Fitting a minibinder to a charged patch of PilT

A few exposed leucines give a binder something greasy to hold, but when glutamates and lysines surround them, it has to cover the hydrocarbon without stranding a charge or setting like against like. That is the problem posed by this site on the twitching motility protein PilT from Nitrosomonadales. The structures and binding effects described here all come from computation, with no experimental measurement behind them.

The target sequence is: MLGRVDPKNNMRVVLDTNVILSALLFANGNLAWLKKAWQAKSIRPVISNATKEDLFDSLNYPKFDLSIAEQDLLLEEFFPYCEIASISNWMPSHGIFSQVFLAVAHKAKVDALVSVEKDLLALRGSFIPSIFTVEELRKRLQEERLA

The starting binder, 94 residues long, is: SREERGRRLGRRLEEVLMAAARRARLSPEEAAEIRRDLERRARDFERRERERTPESRRRNERVLAMYRLVIRRAEDGGDPEYVLAFYRRLFRRL

Backbone model:
Amino acid sequence: MLGRVDPKNNMRVVLDTNVILSALLFANGNLAWLKKAWQAKSIRPVISNATKEDLFDSLNYPKFDLSIAEQDLLLEEFFPYCEIASISNWMPSHGIFSQVFLAVAHKAKVDALVSVEKDLLALRGSFIPSIFTVEELRKRLQEERLA
Amino acid sequence: SREERGRRLGRRLEEVLMAAARRARLSPEEAAEIRRDLERRARDFERRERERTPESRRRNERVLAMYRLVIRRAEDGGDPEYVLAFYRRLFRRL
């Protein structure tokens, strides 16, 4: 029954808010595979209370024209698959919110931070854990599935 | 009214799902099952509108949200198989 399971096959990732929004809102975009991946448990998104609140605020932006019921339905497609991490007593330097993603990724010891934001991507090579573009994550998952 | 919106969105939902079914090359039997499901849900929506309870109202607002999310995904050019899977996944939660 409990055959050997390699924990590395469940890649733990922090996704920046814009990546999550794109996967939830736009089915025709390049990120449909990403939503399928977290729902199939090929990856495990890691969030904190701060990044959770940022996602709530972002879905409530008037330009998306989503009712509360629609926002709740979209979040039900994501939160049940997430791991919660704590970053208690941590505050972003100089009020820069994108640093919260770095703090969560570092403190939770995730396998990667996945982002489309230039400021986060500029830290590739100097930050641990690794920072991937969305395309790099896709390629990594394709290689693992074939390997 | 919510009842009128429900009829409009219900008809639009049928249009987009039948178009998706054709593009995904579902069998006529599979397409008919979707159509029967939509007819059943439309009748349930109208019945809940007549009940006039807070619970029925909340349920129908959730149904309208599901209609709009599926329609939006189809109109944004979603892959037909993904649109159909999204419809099935959301509506199982009713």
């Amino acid at each position: 029954m409990l055959g050997r399971v390699d924990p590395k096959n469940n890649m733990r990732v922090v996704l920046d808010t814009n990546v999550i929004l794109s996967a939830l809102l736009f089915a025709n975009g390049n990120l449909a595979w990403l939503k399928k991946a977290w729902q199939a448990k090929s990856i495990r998104p890691v969030i904190s209370n701060a990044t959770k609140e940022d996602l709530f605020d972002s879905l409530n932006y008037p330009k998306f024209d989503l009712s509360i019921a629609e926002q709740d339905l979209l979040l039900e497609e994501f939160f049940p698959y997430c791991e919660i991490a704590s970053i208690s007593n941590w505050m972003p330097s100089h009020g820069i919110f994108s640093q919260v993603f770095l703090a969560v990724a570092h403190k939770a010891k995730v396998d990667a931070l996945v982002s489309v934001e230039k400021d986060l991507l500029a830290l590739r090579g100097s930050f641990i854990p690794s920072i991937f573009t969305v395309e790099e994550l896709r390629k990594r998952l394709q290689e693992e599935r074939l390997a | 009214s919510r009842e009128e919106r429900g009829r409009r969105l219900g008809r639009r939902l049928e249009e987009v799902l039948m178009a998706a079914a054709r593009r995904a090359r579902l069998s006529p039997e599979e397409a008919a099952e979707i159509r029967r499901d939509l007819e059943r849900r439309a009748r349930d929506f109208e019945r809940r509108e007549r009940e006039r309870t807070p619970e029925s109202r909340r349920r129908n607002e959730r149904v309208l949200a599901m209609y709009r999310l599926v329609i939006r995904r189809a109109e944004d050019g979603g892959d037909p198989e993904y649109v159909l899977a999204f419809y099935r996944r959301l509506f199982r939660r009713l």

The binder meets PilT with its third and fourth helices. On the third, A65 and L69 lie against a target helix carrying A69, E70, L73 and L74, while R68 pairs with the target's D65 and E70. On the fourth, R89 and R93 reach the target's E76 and E77. Each variant is made from, and compared with, the best design so far, which we call the template. Edits always refer to binder positions.

The first variant combines M66K and R73E and is expected to be a much weaker binder. In the template, M66 rests against the target's L73, while R73 touches the target's A27 and hydrogen bonds to the backbone of its L24. The variant cannot be placed reliably on PilT. A lysine charge beside a leucine could be costly, and glutamate cannot donate that hydrogen bond, but the two effects cannot be separated.

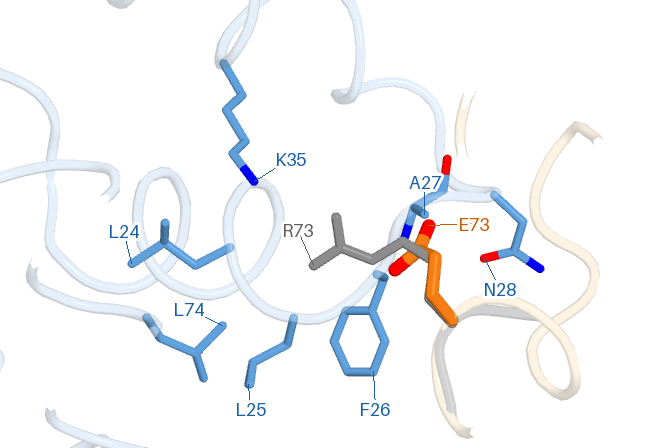
R73E laid onto the template's pose near target L24, A27 and K35, with the old side chain gray, the new one orange and target residues blue. In every panel, a dashed line is a polar contact in that particular model; the text counts only contacts that most of the models share.

M66L with R93E is also expected to hurt badly, and leaves the binding mode uncertain. Leucine keeps position 66 hydrophobic, so suspicion falls more on the charge reversal, which puts an acid where R93 made salt bridges to the target's E76 and E77.

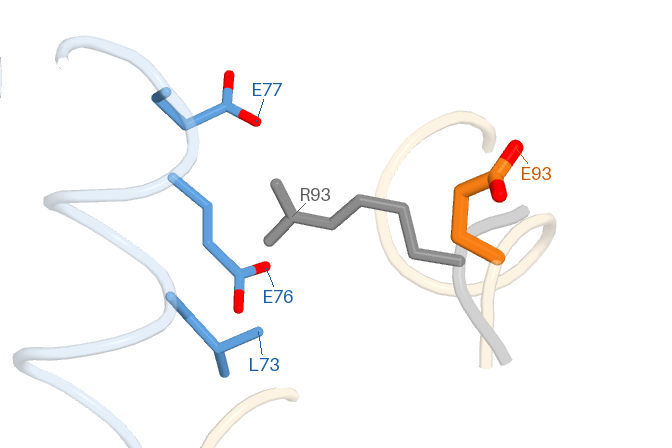
R93E overlaid on the template's pose beside target L73, E76 and E77.

D79E and Y82E together are expected to give a stronger binder. Loop position 79 makes no lasting contact with either side chain. Y82 lay against the target's A27 and K36, which the new glutamate only grazes. Elsewhere, R93 gains a hydrogen bond to the backbone of target E76, though salt bridges to that residue are lost, as is R89's hydrogen bond to target Y81. An acid may suit the neighborhood of target K35 and K36, but the contacts do not clearly explain the gain. Both edits enter the template.

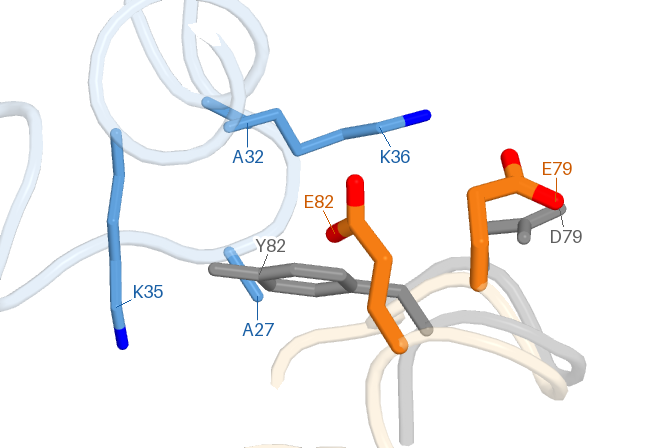
Y82E and D79E, with target A27, A32, K35 and K36.

G78R, on its own, is expected to weaken binding greatly. The loop glycine just brushes the target's A27, and with arginine no trustworthy complex emerges. There may be too little room, or the turn may need a backbone shape that glycine adopts most easily.

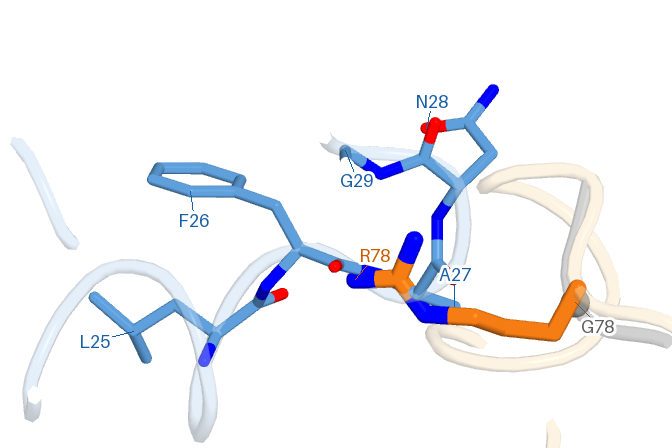
G78R set on the template's pose near target L25, F26, A27 and N28.

A much weaker binder is expected from A65P with D76N. The binder's A65 sits against the target's A69 and E70, and the backbone at D76 hydrogen bonds to the target's N28. The variant's placement is unresolved. Proline tends to disrupt a helix, which makes it the likelier culprit.

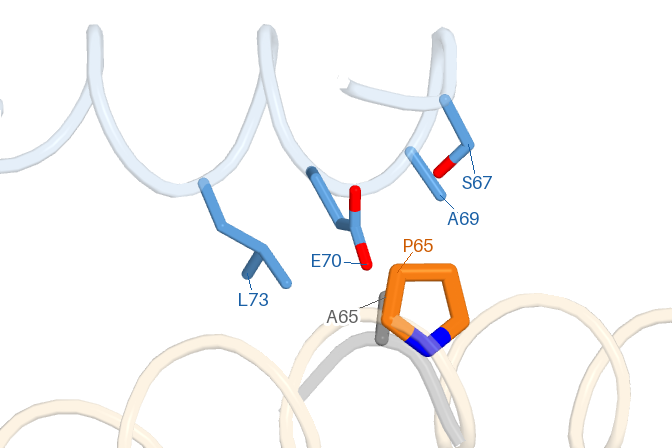
A65P superimposed on the template's pose by target S67, A69, E70 and L73.

Pairing A65E with E82Q is expected to hurt a great deal, again with no dependable pose. Position 65 would now press a larger, acidic side chain toward the target's E70, while position 82 gives up its charge near the target's K36. Either could contribute.

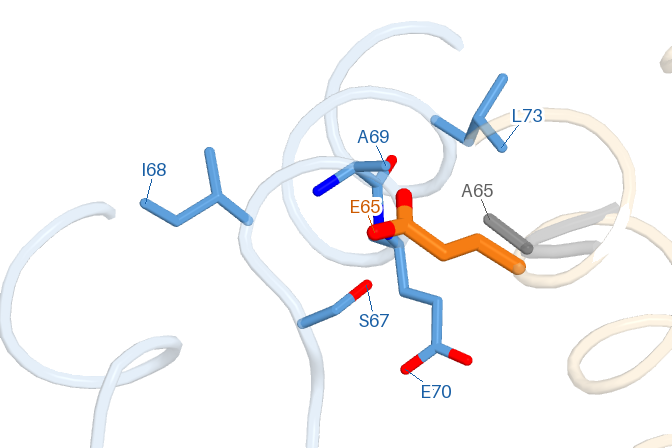
A65E laid onto the template's pose near target A69, E70 and L73.

With D76E and F86L, the design is expected to be a far weaker binder. Position 76 loses its backbone hydrogen bond to the target's N28 and only skims that residue and L25. The leucine at 86 hardly reaches the target's E77, which the phenylalanine leaned against. Two chemically mild swaps seem to loosen both contacts at once.

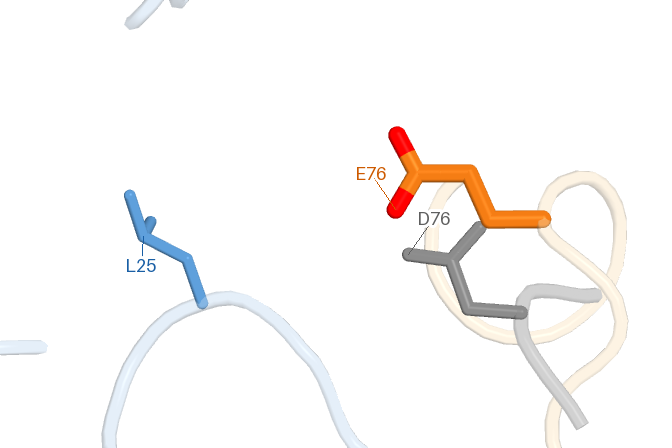
D76E beside target L25.

E61F plus R89H is expected to hurt severely, and the complex becomes uncertain. E61 only brushed the target's A69, but R89 made a salt bridge to the target's E77. Histidine is shorter and mostly neutral, so losing that bridge is a plausible cause, although the new phenylalanine may share the blame.

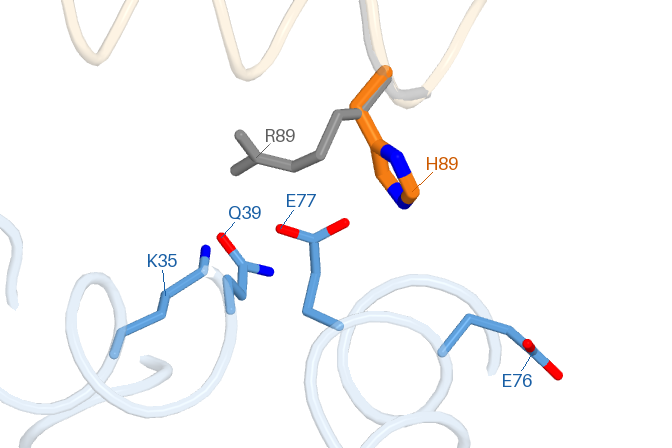
R89H overlaid on the template's pose among target K35, Q39, E76 and E77.

The variant carrying E82K and R93E is expected to bind much more weakly. It finds no convincing pose, but the template suggests why: lysine at 82 would approach the target's K36, and glutamate at 93 would replace the salt bridge to target E77 with repulsion.

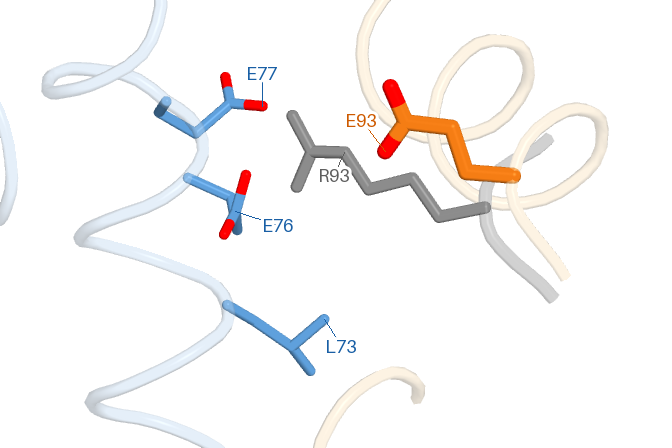
R93E set on the template's pose next to target L73, E76 and E77.

E61R and R68M are expected to do great harm as a pair, leaving the binder without a clear position. Position 61 is peripheral, whereas R68 bridged the target's D65 and E70. Methionine has much of arginine's length but nothing to offer two carboxylates.

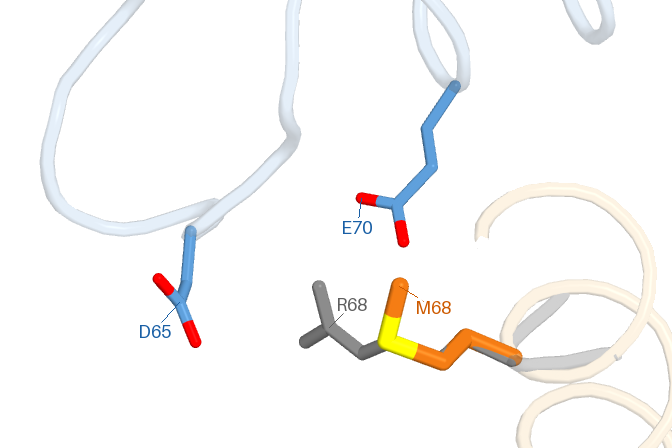
R68M laid onto the template's pose by target D65 and E70.

A65H alone is expected to make a much weaker binder. No reliable pose remains where alanine fitted against the target's A69 and E70. Taken with the proline and glutamate variants, this suggests a tight spot that needs a small, helix-friendly residue.

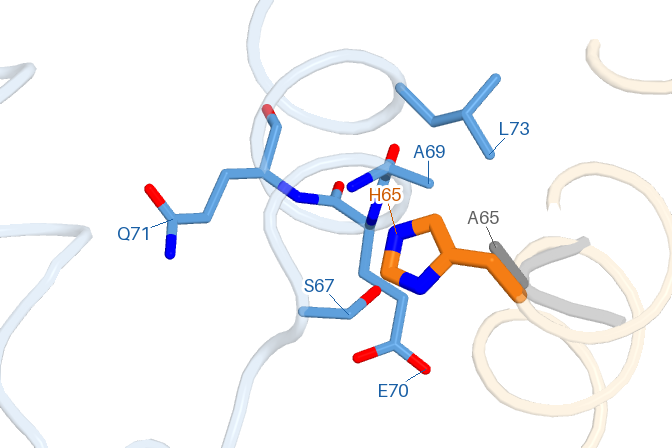
A65H superimposed on the template's pose near target A69, E70 and L73.

Combining R73G with D76S is expected to hurt heavily. Glycine removes the side chain that touched the target's A27 and may destabilize the helix, while serine alters the residue whose backbone held the target's N28. The pose is too doubtful to tell which matters more.

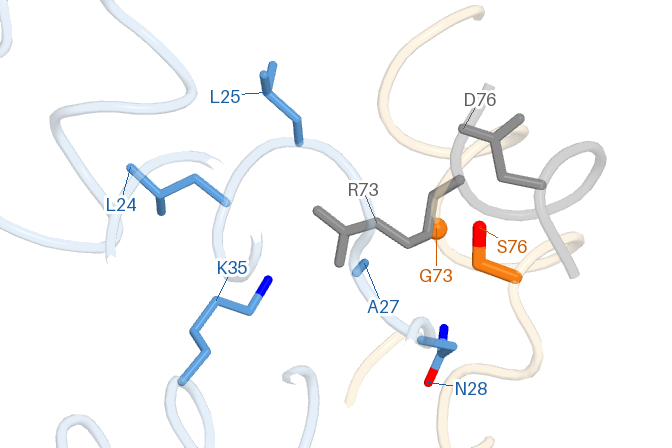
R73G and D76S, with target L24, L25, A27, N28 and K35.

The single edit R68L is expected to yield a far weaker binder, with no credible placement. Leucine, like methionine, cannot pair with the target's D65 and E70. This time there is no second edit to blame, which points to a need for a long, positive side chain here.

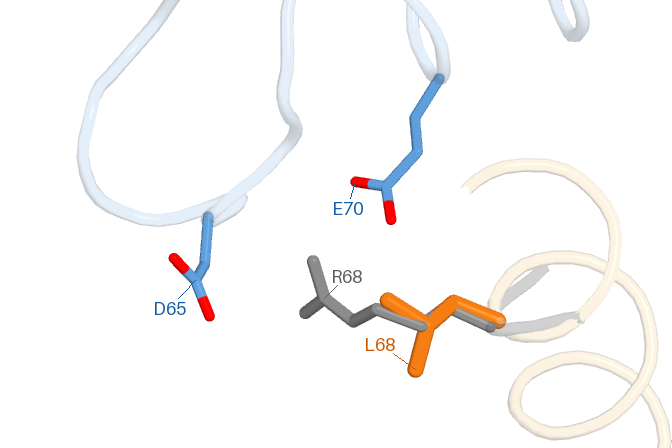
R68L overlaid on the template's pose beside target D65 and E70.

E4A with R25G is expected to leave binding about the same. Position 4, in the first helix, and position 25, in a loop, make no sustained contact with PilT before or after. The template stays as it is.

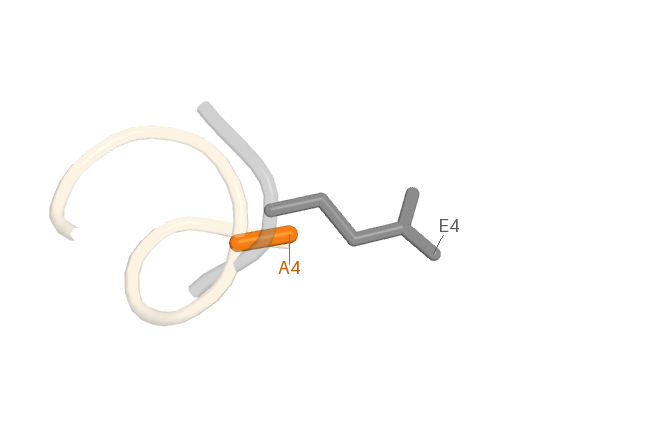
E4A, with no target residue close enough to draw.

F91A is expected to help. Neither phenylalanine nor alanine at this fourth-helix position has a persistent contact with the target. Elsewhere, R93 regains its salt bridge to the target's E76, and M66 comes away from the target's L73. Removing the ring may let the helices settle differently, though the contacts leave the cause open. F91A is carried forward.

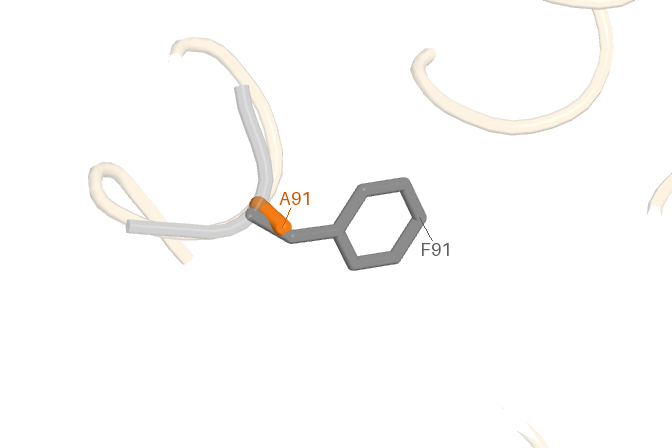
F91A, with no target residue near enough to show.

From F86L and R93Q, a weaker binder is expected. Here the leucine keeps its contact with the target's E77. The glutamine still touches the target's E76, but loses the hydrogen bond to its backbone and the salt bridges to both acids, so the missing charge is the more likely explanation.

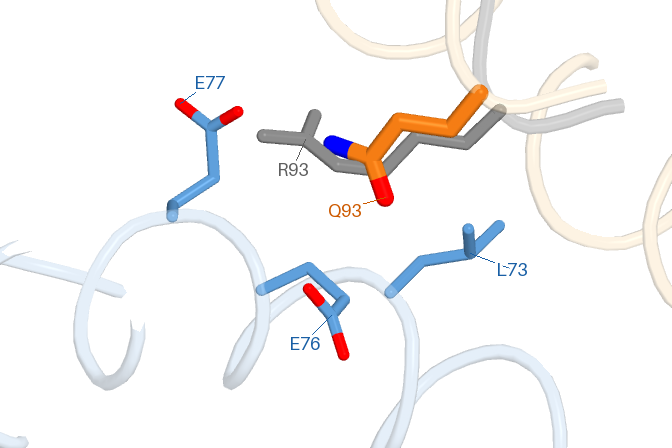
R93Q near target L73, E76 and E77.

E51R with F86M is expected to make little difference. Position 51, in the second helix, stays clear of the interface. Methionine only grazes the target's K35 and E77, and the binder's E82 comes near the like charge of target E77. The ring at 86 therefore seems dispensable in this setting, but the template is unchanged.

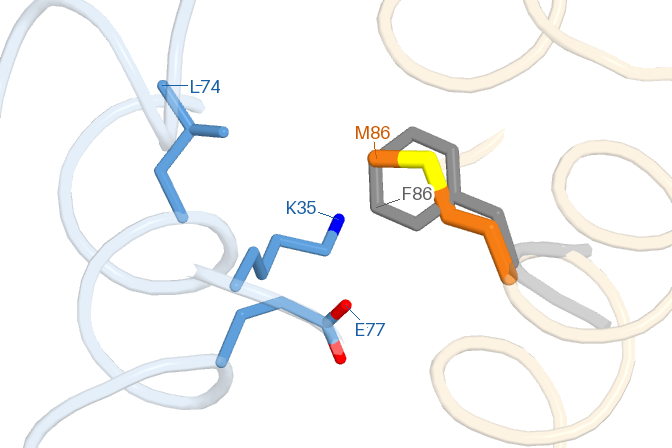
F86M beside target K35, L74 and E77.

L13A and R73Q are expected to produce a stronger binder. Position 13, in the first helix, does not engage PilT. Glutamine at 73 keeps the contact with the target's A27 and removes a positive charge from beside its K35. That relief may outweigh the loss of three interactions: R73's hydrogen bond to target L24, D76's to target N28, and R93's salt bridge to target E76. Still, the earlier glutamate and glycine variants suggest that removing the positive charge is not enough by itself, and L13A may contribute through the fold. Both edits are kept.

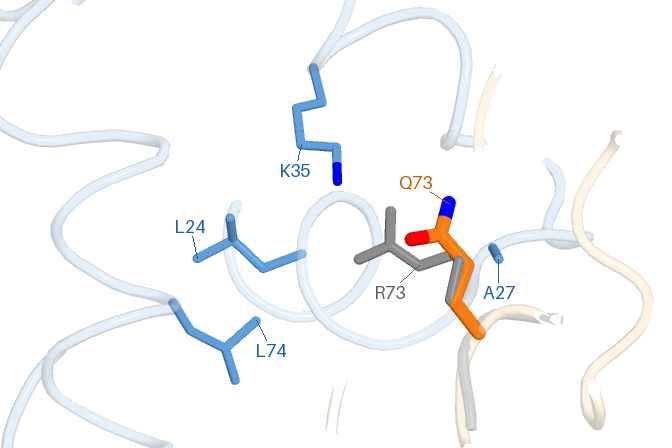
R73Q with target L24, A27, K35 and L74.

This is the best design overall, carrying L13A, R73Q, D79E, Y82E and F91A. Its interface is modelled with confidence, and it is expected to be a much stronger binder than the starting design.

The final sequence is: SREERGRRLGRRAEEVLMAAARRARLSPEEAAEIRRDLERRARDFERRERERTPESRRRNERVLAMYRLVIRQAEDGGEPEEVLAFYRRLARRL

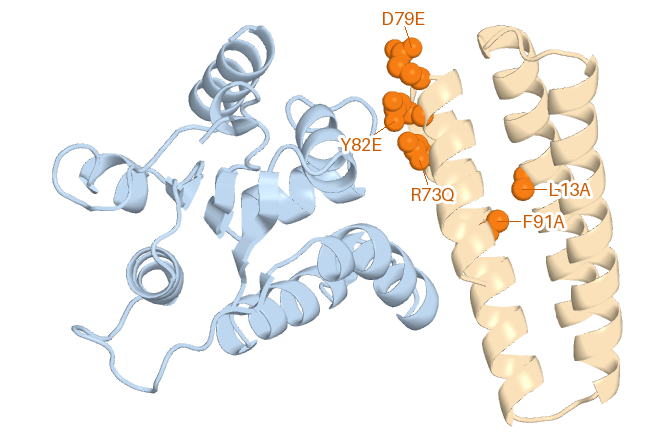
The final complex, with the target pale blue, the binder pale orange and side chains that differ from the start as orange spheres.

The predictions favor a small hydrophobic center edged with matched charges. In that center, the binder needs alanine's small size at 65, against target A69 and E70, while L69 and L90 cover target L73, with L69 also reaching L74. Around it, arginines at 62, 89 and 93 pair with target E76 and E77. R68 lies along target E70, although its salt bridges are absent from the final model, and R72 hydrogen bonds to the backbone of target F64. Toward the target's lysines, the favored design has a neutral glutamine at 73 and a glutamate at 82, which ends up in a salt bridge with target K36, though neither edit was tried alone.

The clearest things to avoid are bulk at 65, a hydrophobic replacement for R68, and arginine in place of G78. Evidence from paired edits also argues against removing the positive charge at 89 or 93, and for leaving D76 alone.